# Side-chain replacements in a minibinder against an HPr-like phosphotransfer protein

The site considered here, on an HPr-like phosphotransfer protein of the Bacillaceae phosphotransferase system, is a mostly helical surface on which aliphatic side chains lie close to polar and charged ones. It poses the problem of covering nonpolar groups closely without cutting polar groups off from water or from a hydrogen-bonding partner. All structures and binding changes described here were predicted by computation, and none was observed experimentally.

Target sequence: MKKHMTFTLRNRISAATLMALSHRLKEEKRDVTFTLEQTSINADDTLSLISFFLVAPMNSTISLTCDEEDAEQVLYYVTQTILEENRPMANTSA

Starting minibinder, 86 residues: SLARLQFNLGVYIIALKEAISDLKGMPPSEVSKETREIVRDFARDAKKFLKKNAKAGLDPKLVKELKRAIKEVEELLKEADAAANS

The predicted pose of the binder on its target:
């Protein structure tokens, strides 16, 4: 079963941050997909991950999909690397 | 396609230049082993990209720029390795 979340891109994300995220996901064999409109990339492909966040427009809504069993750890990694300034929308009351 | 390869070439250059700037902005002794491994793996990927696409007709100015960026980042990583062992 897959878990889905969305967030708004508010800041450029450095290549180093994305390299580190991709590296950790590969080491732990966690399957994470990022989607913007009709374009999806797997986060363990470092070049694809960097190019995805390089071309994504500011204030666009990005979707993240992963296996339910990975959801807590993936959210933790993504929060610590990407989402400091790009918190998921719609859950502000939580 | 050649357009996609040219785009990917540009992404490698941008990403390596950001890594170079980051590495230059800190003492070599403060570059963690994990950071060195991550950046080295990416530079290795960039080298493989050039080798695989050597005859694809990529812009020779950008190819030269990527080769220079790879060399520069490897030199910075070597300095960081040396600092970690001293």
């Amino acid at each position: 079963m897959k878990k889905h979340m969305t967030f708004t891109l508010r800041n450029r994300i450095s290549a180093a941050t994305l390299m580190a995220l991709s590296h950790r996901l590969k080491e732990e064999k966690r399957d994470v997909t990022f989607t913007l409109e009709q374009t999806s990339i797997n986060a363990d492909d470092t070049l694809s991950l960097i190019s995805f966040f390089l071309v994504a427009p500011m204030n666009s809504t990005i979707s993240l999909t992963c296996d339910e069993e990975d959801a807590e750890q993936v959210l933790y990694y993504v929060t610590q690397t990407i989402l400091e300034e790009n918190r998921p929308m719609a859950n502000t009351s939580a | 396609s050649l357009a996609r390869l040219q785009f990917n070439l540009g992404v490698y250059i941008i990403a390596l230049k950001e890594a170079i700037s980051d590495l230059k902005g800190m003492p070599p002794s403060e570059v963690s082993k994990e950071t060195r491994e991550i950046v080295r793996d990416f530079a290795r990927d960039a080298k493989k990209f050039l080798k695989k696409n050597a005859k694809a007709g990529l812009d020779p100015k950008l190819v030269k720029e990527l080769k220079r960026a790879i060399k520069e980042v490897e030199e910075l990583l070597k300095e960081a390795d040396a600092a970690a062992n001293s």

The starting design met the target through two helices. On binder helix 1, F7, N8, V11, Y12 and A15 lay against the patch formed by target L47, I50, S51 and V55, while E18 reached target A15. On binder helix 2, I38 and F42 between them covered target M19, A20, H23, T46 and I50. Binder E37 touched target H23, and binder E34 formed a salt bridge with target R24. Each variant was made from the best design so far and compared with it.

## Y12K

Binder Y12, on helix 1, rested against target L47 and was replaced with lysine. The predicted effect on the binder's hold on the target was a large loosening, and the replacement was discarded.

The variant could not be placed reliably on the target. A flexible, charged chain was probably a poor substitute for a broad ring beside leucine.

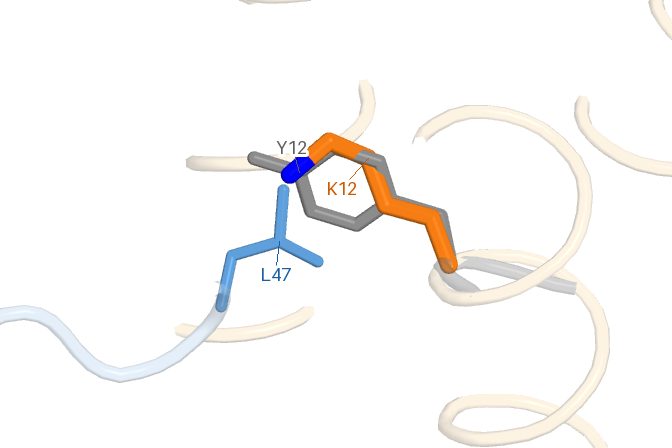
Y12K beside target L47, with the variant laid onto the earlier pose and the old side chain in gray, the new one in orange and the target residue in blue. Only one of the repeated predictions is pictured each time, with dashes for its possible hydrogen bonds; the text follows the consensus of the predictions, so the two can differ.

## I14A

Binder I14, on helix 1, only grazed target L54 and was shortened to alanine. The variant showed no predicted gain or loss in binding, so I14 stayed.

The alanine made no persistent contact, while binder E18 gained one with target S14. The isoleucine seemed to contribute little at this edge of the interface.

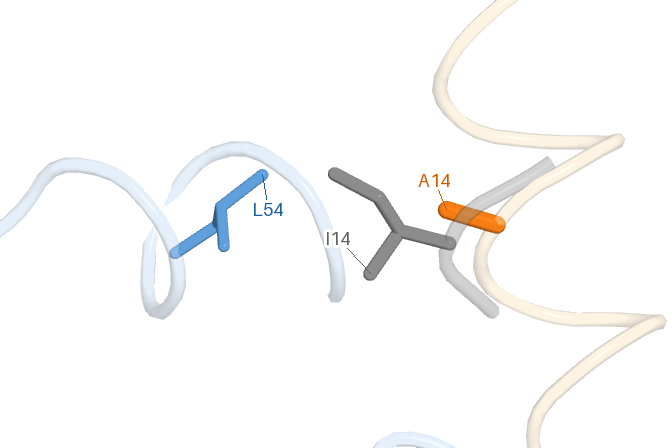
I14A shown with target L54.

## E18K

Binder E18, on helix 1, touched target A15 and hydrogen-bonded to its backbone. It was replaced with lysine. Predicted binding went down, and the glutamate was retained.

The lysine lost the hydrogen bond and only brushed target A15. That residue lies at the start of a helix, where backbone NH groups often lack partners. A carboxylate can accept a hydrogen bond from such a group and lysine's ammonium cannot, which may explain the loss.

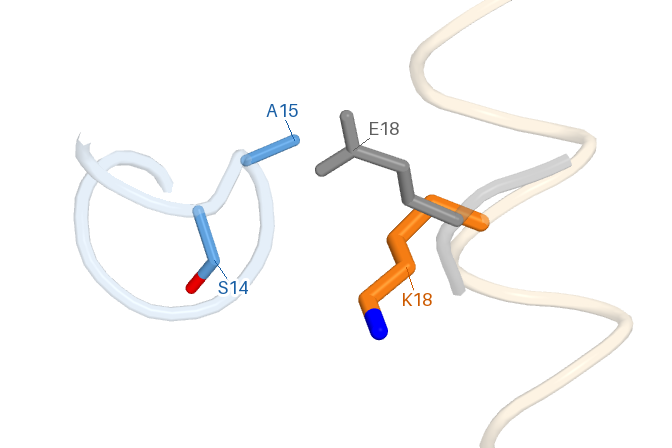
E18K shown with target S14 and A15.

## N8G

Binder N8, on helix 1, lay against target L47. Replacing it with glycine yielded a binder predicted to be looser, and the variant was set aside.

Only a faint contact with target L47 remained. The asparagine probably supplied a useful fit there, and glycine also tends to destabilize helices.

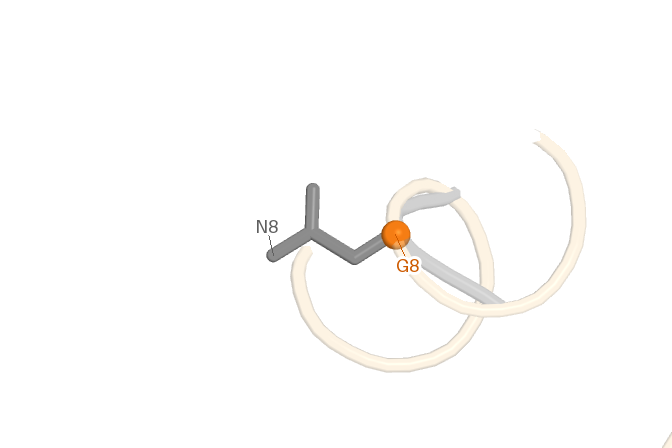
N8G with the old binder laid onto the new pose and no target residue close enough to be drawn.

## F42W

Binder F42, on helix 2, sat among target M19, T46 and I50 and was enlarged to tryptophan. After this replacement, the predicted affinity was much lower, and F42 was kept.

No dependable bound arrangement emerged. The space among these target residues may have suited a phenyl ring too closely to admit the wider indole.

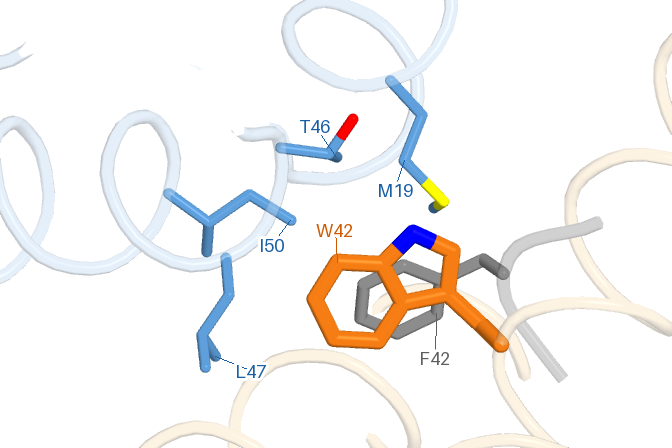
F42W shown with target M19, T46, L47 and I50.

## Y12R

Binder Y12, the helix 1 neighbor of target L47, was replaced with arginine. The complex was predicted to hold together far less tightly than that of the best design so far, and the variant was dropped.

As with lysine, the binder's position on the target became uncertain. Both results suggested that a long cationic chain could not stand in for the ring, although they did not separate the cost of adding charge from that of losing aromatic surface.

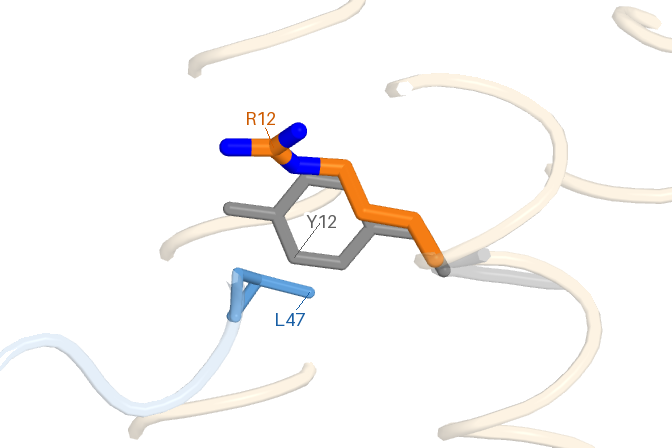
Y12R shown with target L47.

## V39F

Binder V39, on helix 2, had no lasting contact with the target and was changed to phenylalanine. The predicted hold on the target was tighter, and this variant became the best design so far.

The new ring lay against target A16 and M19. It apparently spanned a gap that valine was too short to cross, burying nonpolar surface next to the region already covered by binder I38 and F42.

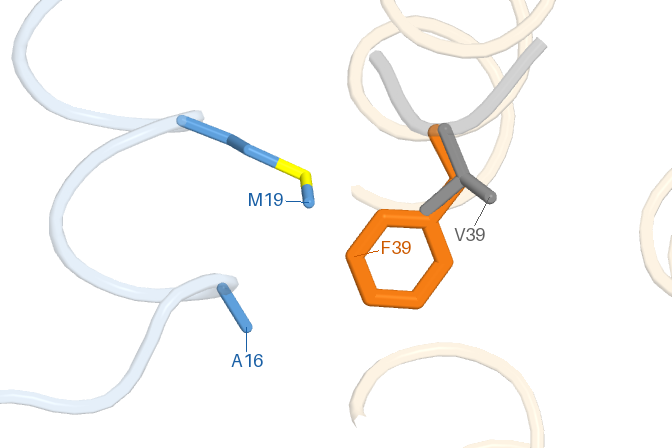
V39F shown with target A16 and M19.

## N8L

In the design now carrying F39, binder N8, which contacted target L47 from helix 1, was replaced with leucine. The variant was predicted to bind worse and was dropped.

Leucine still touched target L47, and binder E34 gained a contact with target H23, so the contacts did not explain the decline. Together with the glycine result, it suggested that asparagine's particular shape or polarity suited this position.

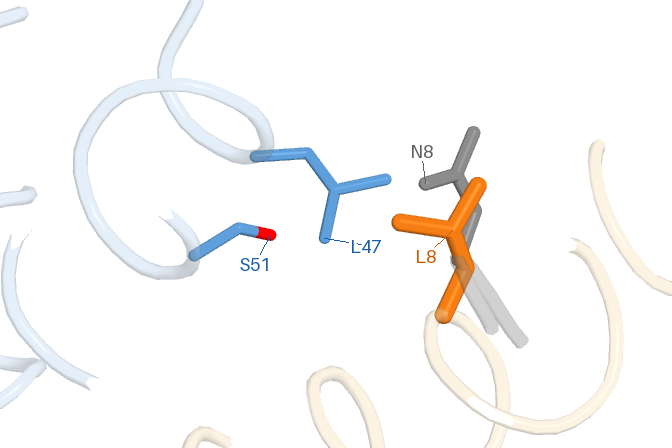
N8L shown with target L47 and S51.

## F42W in the F39 design

Binder F42, still set against target M19, T46 and I50, was again replaced with tryptophan, this time with F39 nearby on helix 2. Predicted binding went down sharply, and the replacement was rejected.

The variant again lacked a reliable placement. The added contacts of binder F39 evidently did not compensate for the likely mismatch in ring shape.

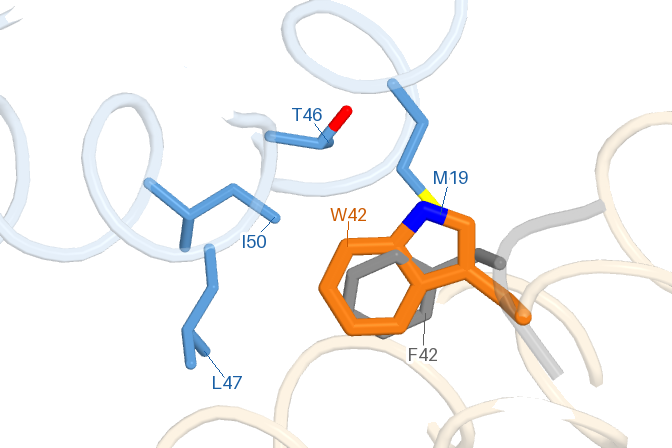
F42W in the F39 design, shown with target M19, T46, L47 and I50.

## F42Y

Tyrosine was substituted for binder F42, adding a hydroxyl to the ring that contacted target M19, T46 and I50. This yielded a much looser binder in the prediction, and phenylalanine remained.

The tyrosine reached the same target residues, but binder A15 lost its contact with target I50. The hydroxyl may have been hard to accommodate in these largely nonpolar surroundings, shifting the fit of helix 1.

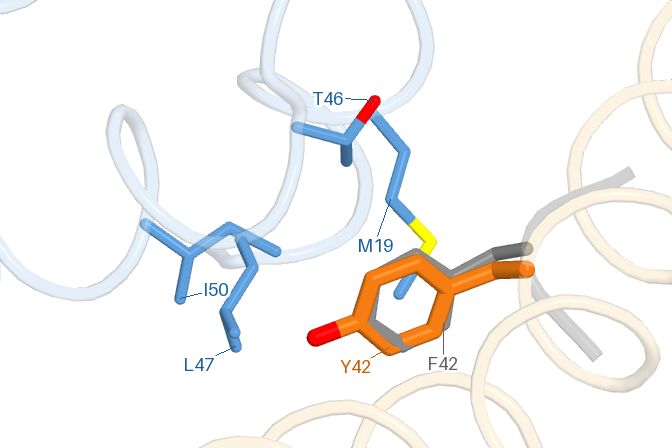
F42Y shown with target M19, T46, L47 and I50.

## D41F

Binder D41, on helix 2, formed a hydrogen bond with target H23 in the best design so far. After its replacement with phenylalanine, the computed affinity was lower, and the variant was not carried forward.

The ring leaned against target H23 without the hydrogen bond. A bulky hydrophobic group may have been ill suited to this polar margin of the site, though the variant alone could not show whether the lost bond mattered.

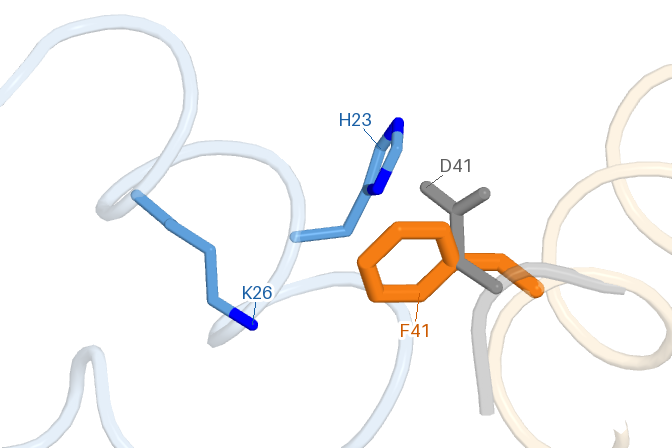
D41F shown with target H23 and K26.

## F42L

Binder F42, on helix 2 against target M19, T46 and I50, was reduced to leucine. The modelled complex was far weaker than that of the best design so far, which was retained.

No convincing bound position was found. Since leucine is also nonpolar, hydrophobicity alone appeared insufficient, and the size and flatness of the phenyl ring probably mattered.

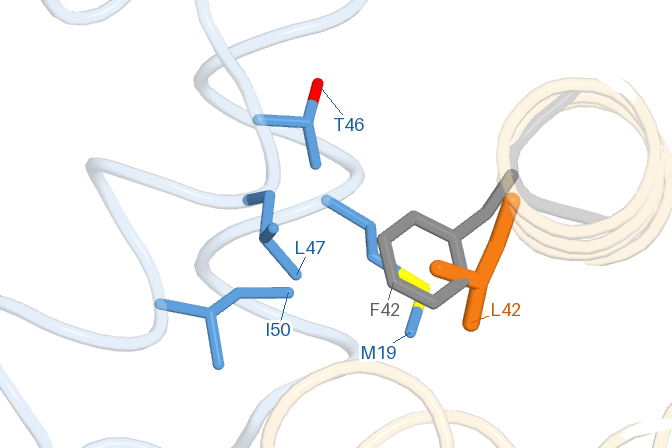
F42L with the variant laid onto the earlier pose, shown with target M19, T46, L47 and I50.

## D41K

Binder D41, the helix 2 hydrogen-bonding partner of target H23, was changed to lysine. The predicted hold on the target was neither tighter nor looser, and D41 was left in place.

The hydrogen bond disappeared and the lysine lay near the like charge of target K26, both at little apparent cost. The decline with phenylalanine was therefore more plausibly due to its bulk or hydrophobicity than to the missing bond.

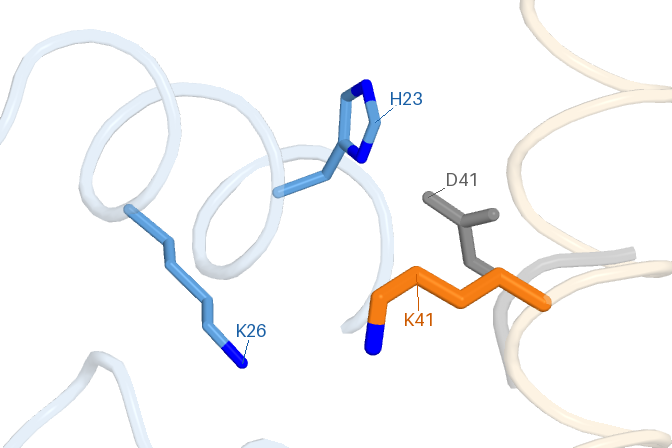
D41K shown with target H23 and K26.

## A15Q

Binder A15, on helix 1, touched target I50 and was replaced with glutamine. The variant was expected to bind far worse and was discarded.

Its placement on the target was unreliable. Where a methyl group already reached the target, there was probably little room for a longer side chain with a polar end.

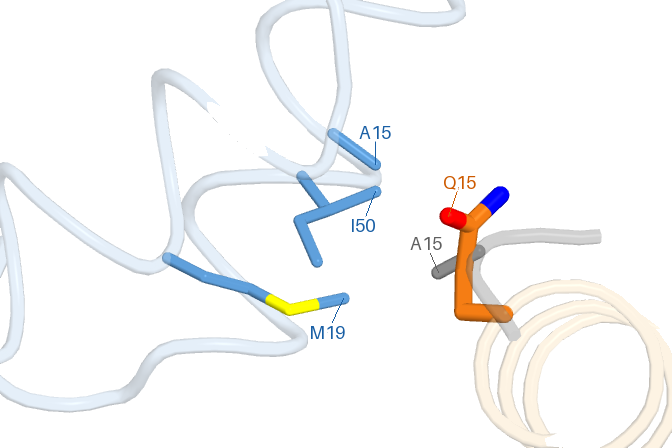
Binder A15Q shown with target A15, M19 and I50.

## E18L

Binder E18, on helix 1 and hydrogen-bonded to the backbone of target A15, was replaced with leucine. Predicted binding fell steeply, so the glutamate stayed.

Leucine kept the contact with target A15 but could form no side-chain hydrogen bond. Both replacements here removed that bond, pointing to a need for an acceptor. Leucine may have fared worse than lysine because it shielded the unpaired backbone from water.

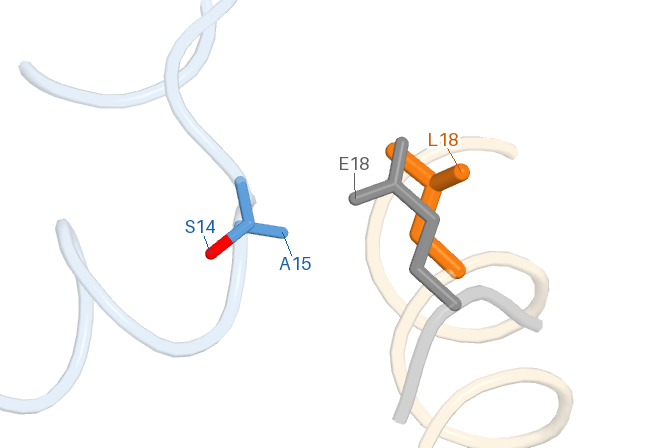
E18L shown with target S14 and A15.

## A84D

Binder A84, near the end of helix 3, had no sustained contact with the target. Replacing it with aspartate yielded a binder predicted to be about equivalent to the best design so far, and the replacement was not adopted.

The aspartate likewise did not engage the target, as would be expected of a position outside the interface.

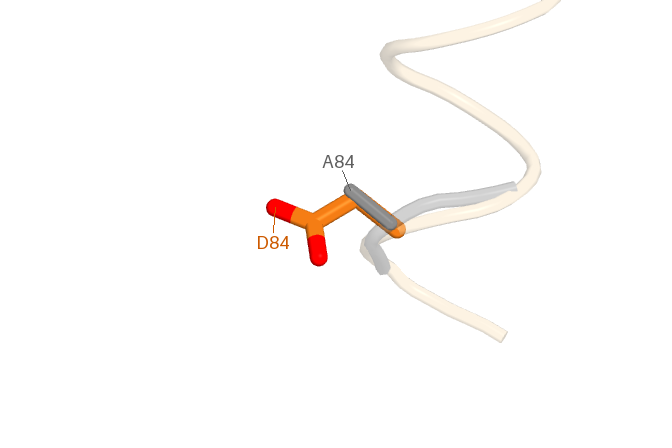
A84D with the old binder laid onto the new pose and no target residue close enough to be drawn.

## A19L

Binder A19, on helix 1, made no consistent contact with the target and was extended to leucine. After this replacement, the predicted affinity was higher, and the variant, which also carried F39, became the best design so far.

The leucine reached target A16 and M19, the residues that binder F39 contacted from helix 2. It probably completed the cover of this nonpolar patch, with the neighboring hydrogen bond from binder E18 preserved.

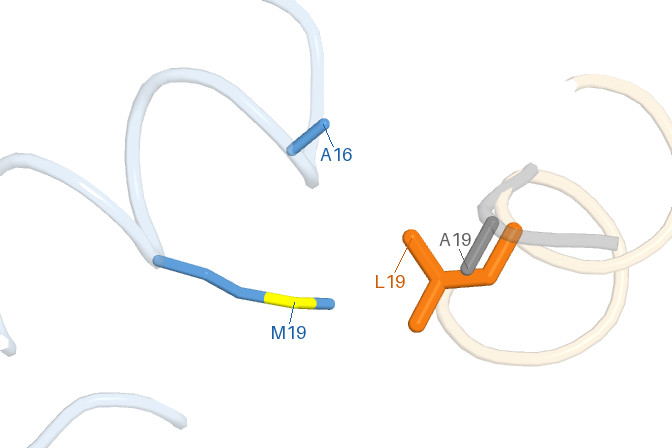
Binder A19L shown with target A16 and M19.

## F42I

In the design carrying L19 and F39, binder F42 contacted target M19, T46, L47 and I50. It was replaced with isoleucine. The complex was predicted to be much less tight than that of the best design so far, and the variant was dropped.

The binder could not be positioned with confidence. Like leucine, isoleucine presumably failed to fill the space left by the ring. With the tryptophan and tyrosine results, this suggested a site closely matched to phenylalanine.

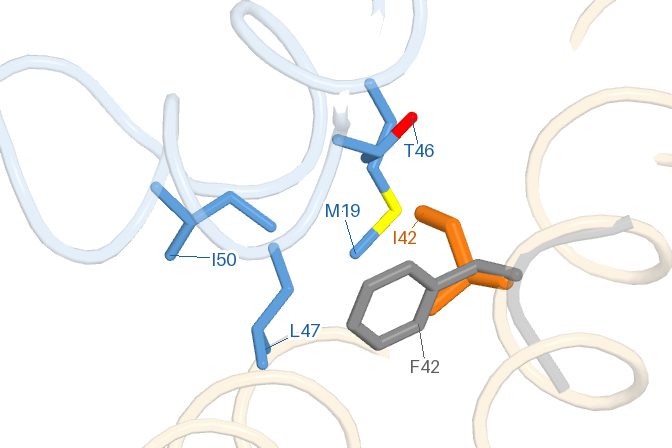
F42I with the variant laid onto the earlier pose, shown with target M19, T46, L47 and I50.

## The design with V39F and A19L

The best design overall differed from the start by V39F and A19L. It was predicted to bind far better than the starting design, and its interface was modelled with confidence.

Final sequence: SLARLQFNLGVYIIALKELISDLKGMPPSEVSKETREIFRDFARDAKKFLKKNAKAGLDPKLVKELKRAIKEVEELLKEADAAANS

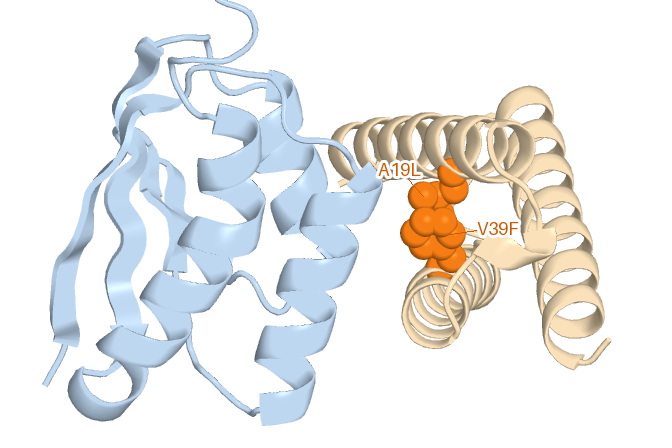
The whole final complex, with the target in pale blue, the binder in pale orange and the side chains of binder L19 and F39 as orange spheres.

## What the predictions favored at this site

The predictions favored close nonpolar coverage of target A16, M19, L47 and I50. Phenylalanine was preferred at binder position 42 over larger, hydroxylated and aliphatic alternatives. Larger hydrophobic side chains helped where the original ones fell short of target A16 and M19, with leucine at binder position 19 and phenylalanine at 39. Along binder helix 1, the favored residues were a small alanine at 15 against target I50, and tyrosine at 12 and asparagine at 8 against target L47.

The polar interaction that appeared most important was the hydrogen bond from binder E18 to the backbone of target A15, which called for an acceptor side chain. Binder F7, V11, I38 and the salt-bridging E34 also contacted the target throughout the start and final models, but were not varied. Binder positions 14 and 84 tolerated the replacements tried, and position 41 accepted either charge.

The predictions argued against reshaping binder F42, placing a positive charge at 12, putting a long polar chain at 15, removing the side chain at 8 or losing the carboxylate at 18. They also disfavored indiscriminate hydrophobicity, since nonpolar replacements of the polar binder residues at 8, 18 and 41 all weakened modelled binding.